Student: The target is a BON domain-containing protein from Burkholderiaceae: MMLGLACVVAIPLSAHAQSSSPVTAASVAAPGVDSKAADRALRKDVVRALTRTKGLNSTRITVRVKEGAVTLEGSVPEQAEVDLATQAAQSVSGVTSVKNTLAIFGLSGNQ

The starting minibinder is: SNSMSEAEYFRLIRRARLIIERKLPGASDERLQFYVQKFQDTVEDNPKTTDAQVEAIVDKIIRNA

Co-folded model of the target and the binder:
């Protein structure tokens, strides 16, 4: 007759309870978004460092940051300011390299 | 493939800076840098920005500041 009720099939709660591991944030953390925001923050830090550097006219310097690499473009009045700009940019935390393409402004002759 | 070259990026920024200086001739260096930074952000978000669009973008930035 009905013996089936006494034979409780062991509940196959094969507990796949392997969910406690918080780990596989396999999403690449949206590096495009984080990279862009980090580059903008770093650019602002570099601009601030240039602006605070005594003896450096930073008004004609444009800063680009891409993945921690800084490029300085524009012009400064004197060669010494080219060197100051590089030093100031290098001092900023998070800068991995500095490419200096600054020109001496206002001189096409030798004055 | 549609990324802007470094040379084109800086050329647009130089153009924008000249326009900002012309429109705001008494602005402090700090204000000029603020607007230039806003323009840099815009170009980075819109890599198809063209020379023809530069002045309109600058006008919007100044108006919204």
């Amino acid at each position: 007759m009905m013996l089936g009720l006494a034979c409780v099939v062991a509940i196959p709660l094969s507990a796949h309870a392997q969910s406690s591991s918080p780990v596989t944030a396999a999403s690449v953390a949206a590096p495009g978004v984080d990279s862009k925001a980090a580059d903008r923050a770093l650019r602002k830090d570099v601009v601030r460092a240039l602006t605070r550097t005594k003896g450096l006219n930073s008004t004609r310097i444009t800063v680009r940051v891409k993945e921690g690499a800084v490029t300085l473009e524009g012009s400064v009045p004197e060669q010494a300011e080219v060197d100051l700009a590089t030093q100031a940019a290098q001092s900023v935390s998070g800068v991995t390299s500095v490419k200096n393409t600054l020109a001496i402004f206002g001189l096409s002759g030798n004055q | 493939s549609n990324s802007m070259s470094e040379a084109e990026y800086f050329r647009l920024i130089r153009r924008a800076r000249l326009i900002i200086e012309r429109k705001l001739p008494g602005a402090s260096d700090e204000r000029l840098q603020f607007y230039v930074q806003k323009f840099q952000d815009t170009v980075e978000d819109n890599p198809k920005t063209t020379d023809a669009q530069v002045e309109a973008i600058v006008d919007k930035i100044i108006r919204n500041a």

Where do they meet?

Tutor: Binder helix 1 lies across target strands bearing T62, R64, T71 and E73. Binder helix 2 faces a target helix carrying the positively charged R40 and R43. Both also reach a target loop around T59. Every structure and outcome here comes from a prediction model, with no binding measured.

Student: The first replacement is R17E, in helix 1. Binder R17 hydrogen-bonds to target T62 and the backbone of T59 and I61. Is binding enhanced?

Tutor: No, it is predicted to be diminished. E17 makes no lasting contact. Glutamate is shorter and cannot donate hydrogen bonds to backbone carbonyls, which probably explains the loss. The starting design remains the current lead, the base for each step until something beats it.

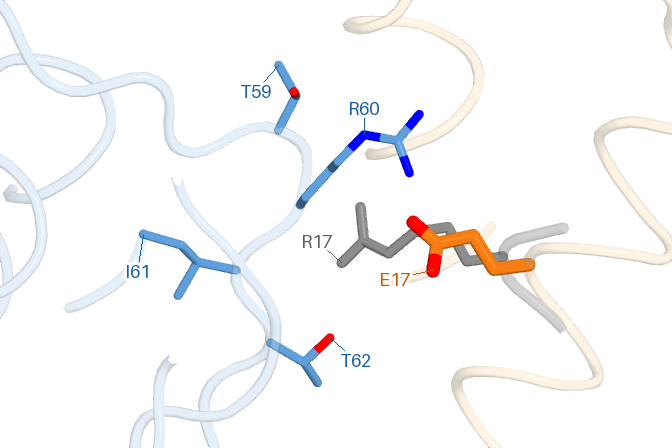
R17E beside target T59, R60, I61 and T62, with the old side chain gray, the new one orange and target residues blue. Here and below, any dashes link polar atoms that lie close in one sampled model; the text goes by what most predictions agree on, which may be fewer bonds.

Student: Binder F10 rests against target T62, R64, T71 and E73, while binder Q40 touches target R43 and hydrogen-bonds to the V63 backbone. Is F10Y with Q40D an upgrade or a downgrade?

Tutor: A large predicted downgrade, with no reliable placement of the binder. The added hydroxyl may crowd the strands, or aspartate may lose the backbone bond, but the effects cannot be separated.

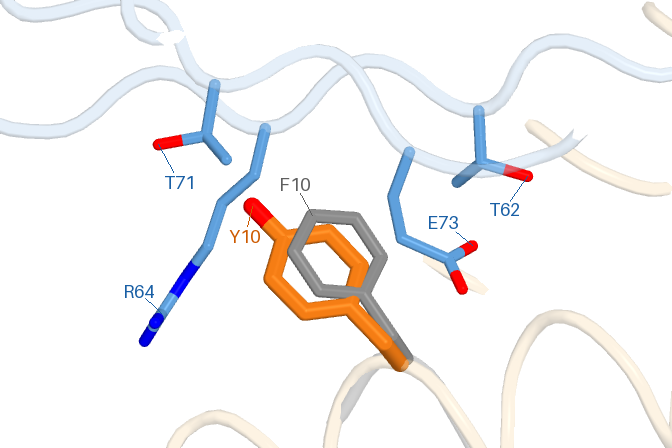
F10Y laid onto the earlier design's pose, with target T62, R64, T71 and E73.

Student: In helix 2, E44 forms salt bridges with target R40 and R43, and D45 with R40. Does E44R with D45N gain or lose affinity?

Tutor: It loses a great deal of predicted affinity, and no trustworthy pose emerges. Removing both acids and setting an arginine opposite target arginines likely turns attraction into repulsion.

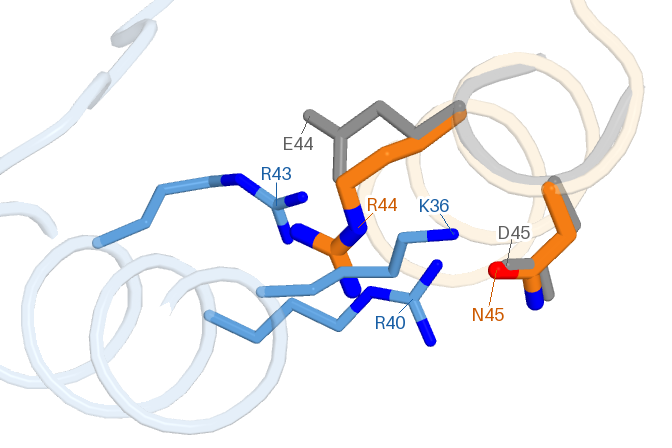
E44R and D45N laid onto the earlier design's pose, with target K36, R40 and R43.

Student: Binder Q37 hydrogen-bonds to target R43, and binder D41 bridges to target R40 and R43. Does Q37S with D41H do anything to binding?

Tutor: Not really, it is modelled as neutral, so the lead stays. S37 loses contact, but H41 keeps aspartate's packing and backbone hydrogen bond with target R40. Both H41 and binder Y9 hydrogen-bond to target R43, perhaps offsetting the lost salt bridges.

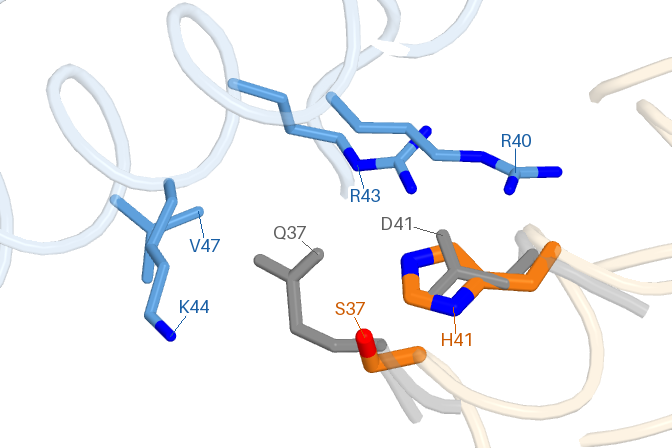
D41H and Q37S with target R40, R43, K44 and V47.

Student: F10I with D41G changes the ring on the target's strands and that same aspartate. Is binding enhanced?

Tutor: No, predicted binding is diminished. I10 touches only target E73, and G41 merely grazes target R43. Both helices give up contact, so either replacement could be responsible.

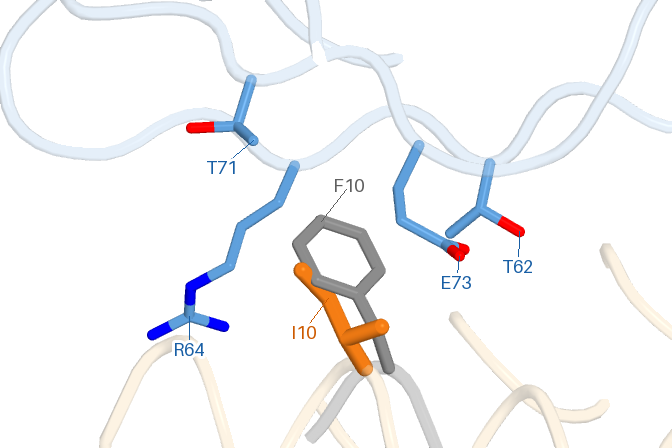
F10I with target T62, R64, T71 and E73.

Student: R14, in helix 1, pairs with target E73, and binder E44 with target R40 and R43. Is R14V with E44Q an upgrade or a downgrade?

Tutor: A computed downgrade. V14 has no stable partner, and Q44 retains just a hydrogen bond to target R43. Lost charge pairing is the likely cost.

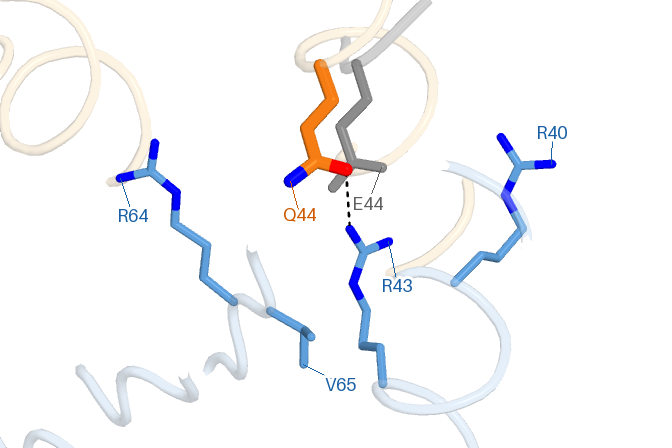
E44Q with target R40, R43, R64 and V65.

Student: R14E with E44R reverses the binder's charges in those same salt bridges. Is affinity gained or lost?

Tutor: Lost, by a wide predicted margin, and the binder's position becomes uncertain. Each new side chain would face its own charge on the target, which suggests repulsion.

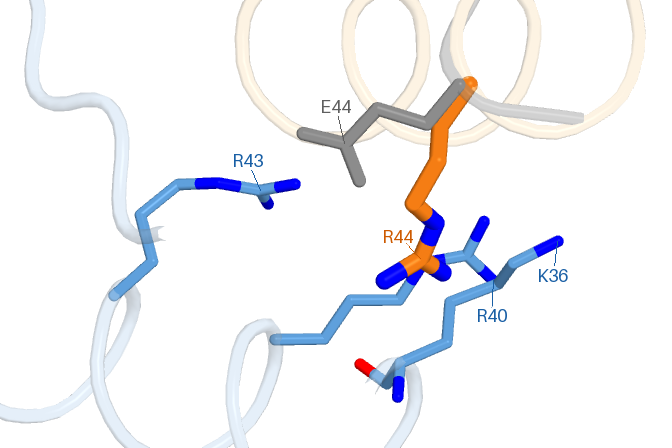
E44R laid onto the earlier design's pose, with target K36, R40 and R43.

Student: I13, in helix 1, sits against target T62. Does I13V do anything at all?

Tutor: Yes, it strengthens predicted binding and becomes the current lead. V13 still touches T62, while target R60 gains packing from binder R17 and a salt bridge from binder E21. Trimming a methyl group may let the helix settle more comfortably.

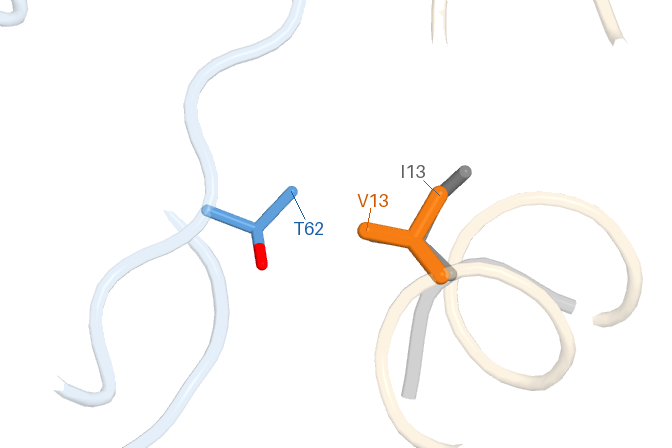
I13V with target T62.

Student: In this lead, Q33 of helix 2 lies against target V47 and T51. Is binding enhanced by Q33F?

Tutor: No, it is diminished in the prediction. F33 keeps those neighbours and reaches target S58, while binder E21 parts from target R60. The contacts give no clear cause, though a wholly nonpolar ring may suit the polar loop poorly.

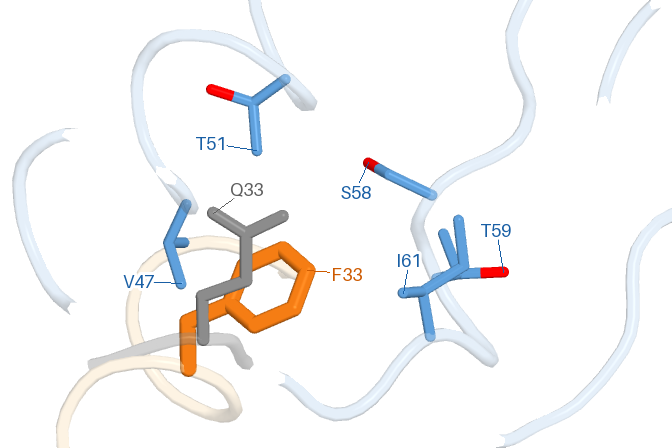
Q33F with target V47, T51, S58, T59 and I61.

Student: Binder R14 pairs with target E73, and binder D45 now with target K36 and R40. Is R14Y with D45E an upgrade or a downgrade?

Tutor: A steep predicted downgrade. Y14 finds no regular partner, E45 keeps only target R40, and binder D41 loses its hold on that arginine. Besides the missing bridge to E73, the longer acid may disturb the arrangement around R40.

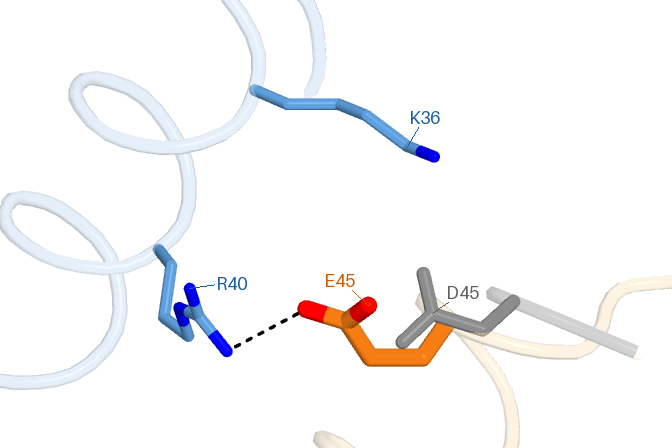
D45E with target K36 and R40.

Student: In helix 2, L32 touches target T59, and Q40 meets target R43 and the V63 backbone. Does L32Y with Q40D gain or lose affinity?

Tutor: Computed affinity falls sharply. Y32 still touches T59. D40 gains a salt bridge to target R43 but loses the V63 bond. Both variants containing Q40D fare badly, suggesting that glutamine's reach and hydrogen-bond donor matter, although neither isolates it.

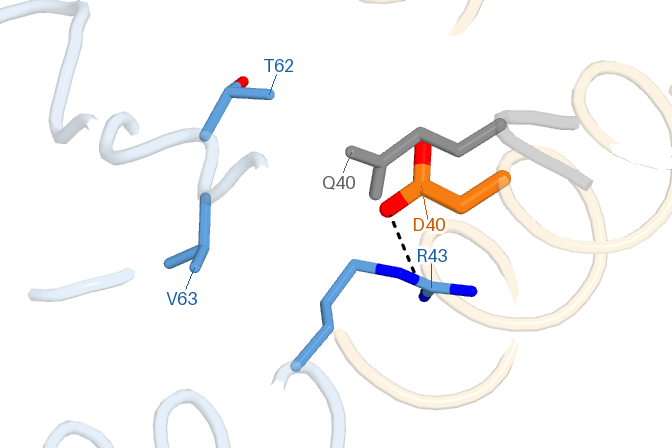
Q40D with target R43, T62 and V63.

Student: Y9, in helix 1, leans on target R64, and binder D45 bridges to target K36 and R40. Does Y9E with D45E enhance binding?

Tutor: No, expected binding is greatly diminished. E9 adds a salt bridge to R64, but E45 misses K36, and target R40 loses its bridge to binder E44 and its backbone bond with binder D41. The longer acid is again a suspect, though Y9E may contribute.

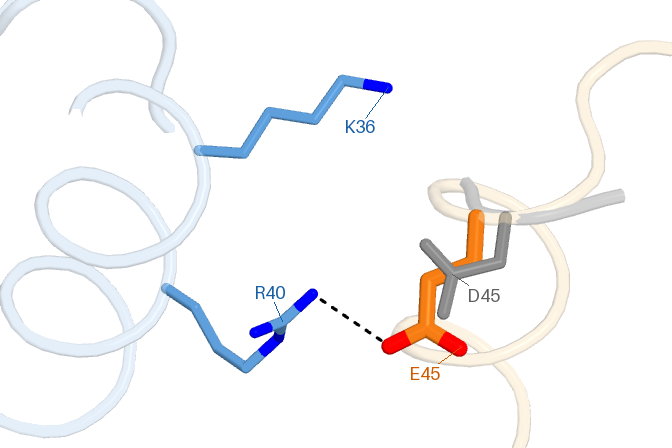
D45E with target K36 and R40.

Student: Binder V13 contacts target T62. Is V13L an upgrade or a downgrade?

Tutor: A modelled downgrade. L13 keeps that contact, but binder R17 loses its hydrogen bonds to target I61 and T62. The larger side chain probably nudges R17, a helical turn away, out of position.

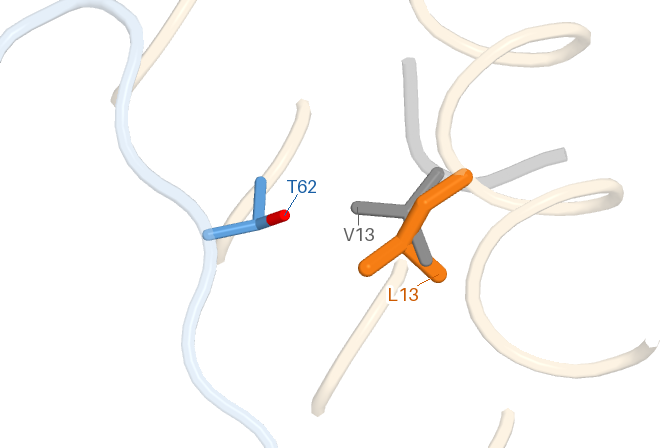
V13L with target T62.

Student: Binder Q37 hydrogen-bonds to target R43 and lies along R43, K44 and V47. Binder E44 bridges to target R40 and R43. Does Q37Y with E44D gain or lose affinity?

Tutor: It is predicted to lose heavily. Y37 touches only V47, and D44 pairs only with R43. The ring may fit poorly, and the shorter acid may be unable to span both arginines.

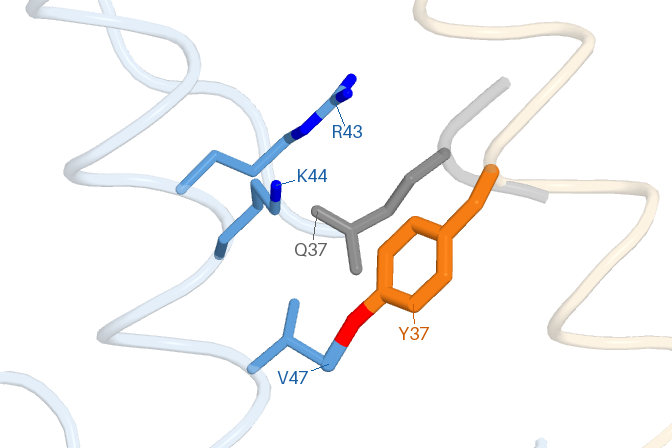
Q37Y with target R43, K44 and V47.

Student: Binder Y9 rests on target R64, and binder D41 engages target R40 and R43. Does Y9F with D41S do anything to binding?

Tutor: Yes, it weakens predicted binding. F9 stays against R64, whereas S41 only hydrogen-bonds to R43. Like glycine, and unlike the tolerated histidine, serine lets go of target R40. That may be the cost, though binder R17 also loses hydrogen bonds.

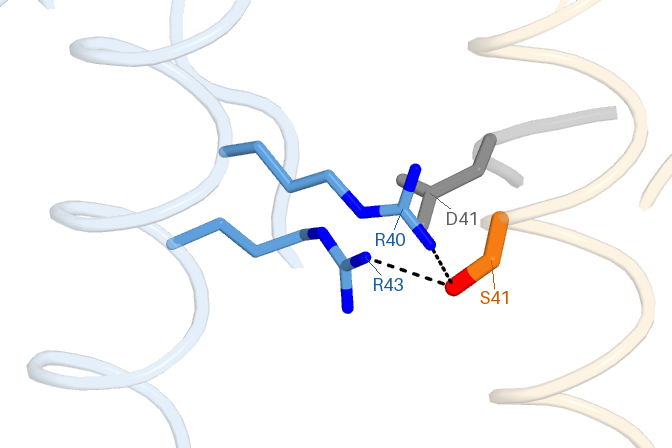
D41S with target R40 and R43.

Student: In helix 2, D29 touches target T59, and Q33 touches target V47 and T51. Is binding enhanced by D29N with Q33H?

Tutor: Yes, it is predicted to be enhanced, and both join V13 in the current lead. N29 hydrogen-bonds to target S58, and H33 bonds to the S58 backbone while staying against V47. Histidine offers a ring with polar atoms that phenylalanine lacks, which may help, but the credit belongs to the pair.

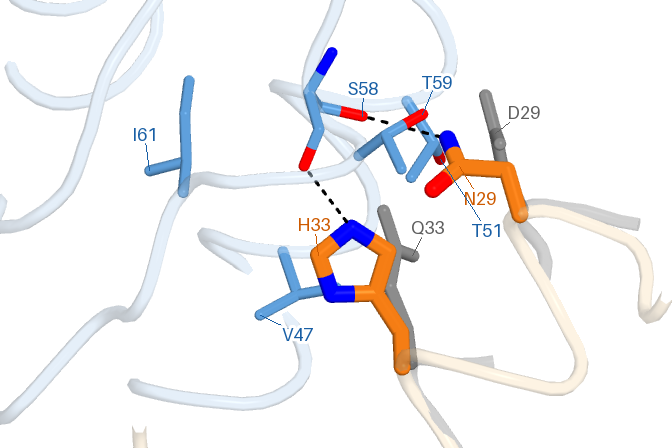
Q33H and D29N with target V47, T51, S58, T59 and I61.

Student: Binder V13 still sits on target T62. Is V13Y an upgrade or a downgrade?

Tutor: A predicted downgrade. Y13 touches T62, but binder E44 leaves target R40 and R43 for R64. So distant a change suggests that the extra bulk shifts how the binder sits.

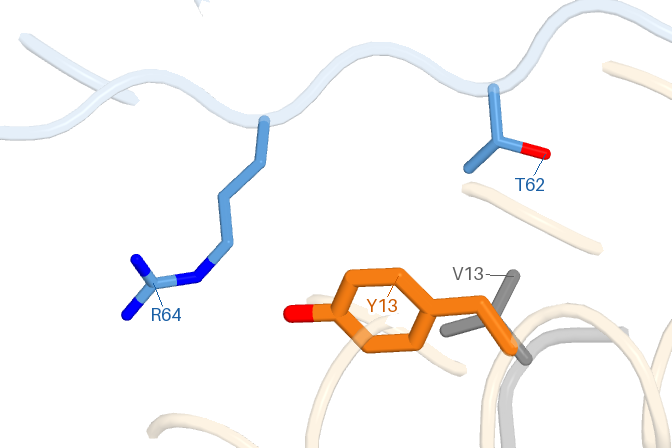
V13Y with target T62 and R64.

Student: S3, in a binder loop, has no consistent target contact, and E21, in helix 1, pairs with target R60. Does S3H with E21I gain or lose affinity?

Tutor: It gains predicted affinity and becomes the current lead. Neither new residue holds on to the target, but binder N29 adds a hydrogen bond to target T59, and binder H33 another to target S58. The benefit may be indirect; the contacts don't reveal which replacement brings it or how.

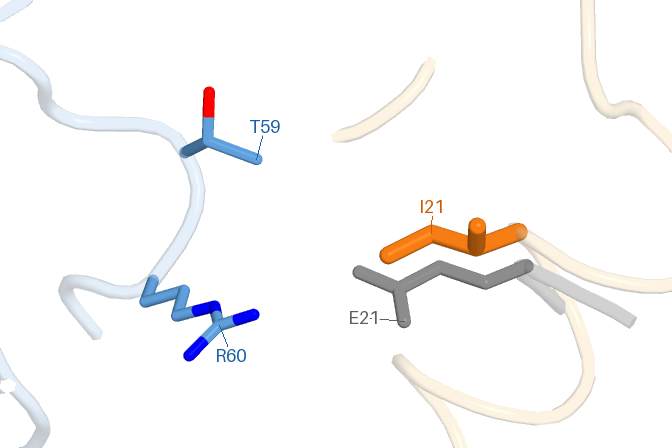
E21I with target T59 and R60.

Student: Which design is best overall?

Tutor: The one carrying S3H, I13V, E21I, D29N and Q33H. It is predicted to bind far better than the start, with a confidently modelled interface. Its sequence is: SNHMSEAEYFRLVRRARLIIIRKLPGASNERLHFYVQKFQDTVEDNPKTTDAQVEAIVDKIIRNA

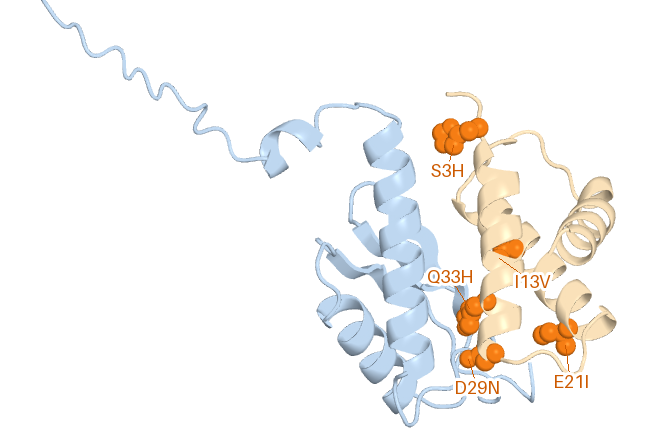
The whole final complex, with the target pale blue, the binder pale orange and side chains that differ from the start as orange spheres.

Student: What does this target want from a binder?

Tutor: On helix 1, the predictions favor aromatic rings against the strands: Y9 on target R64, and F10 across target T62, R64, T71 and E73. Binder E6 pairs with target K99, binder R14 with target E73, and binder R17 donates hydrogen bonds to the target backbone. Position 13 does best with a small valine, ahead of isoleucine, leucine and tyrosine.

On helix 2, they favor neutral hydrogen-bonding side chains followed by acids. N29 and H33 engage the target loop at S58 and T59, while Q37 and Q40 reach target R43 and the V63 backbone, respectively. Binder D41, E44 and D45 meet the target's basic patch of K36, R40 and R43. Position 41 appears to tolerate histidine, which preserves contact with R40.

The predictions argue against reversing charges at binder positions 14, 17 or 44, adding bulk at 13, shrinking 41, or changing side-chain length at 40, 44 or 45. Apart from 13 and 17, those warnings rest on paired replacements and are less certain. A salt bridge alone is a poor guide: variants gaining one at 9 or 40 fare much worse, while the best design does without the one at 21.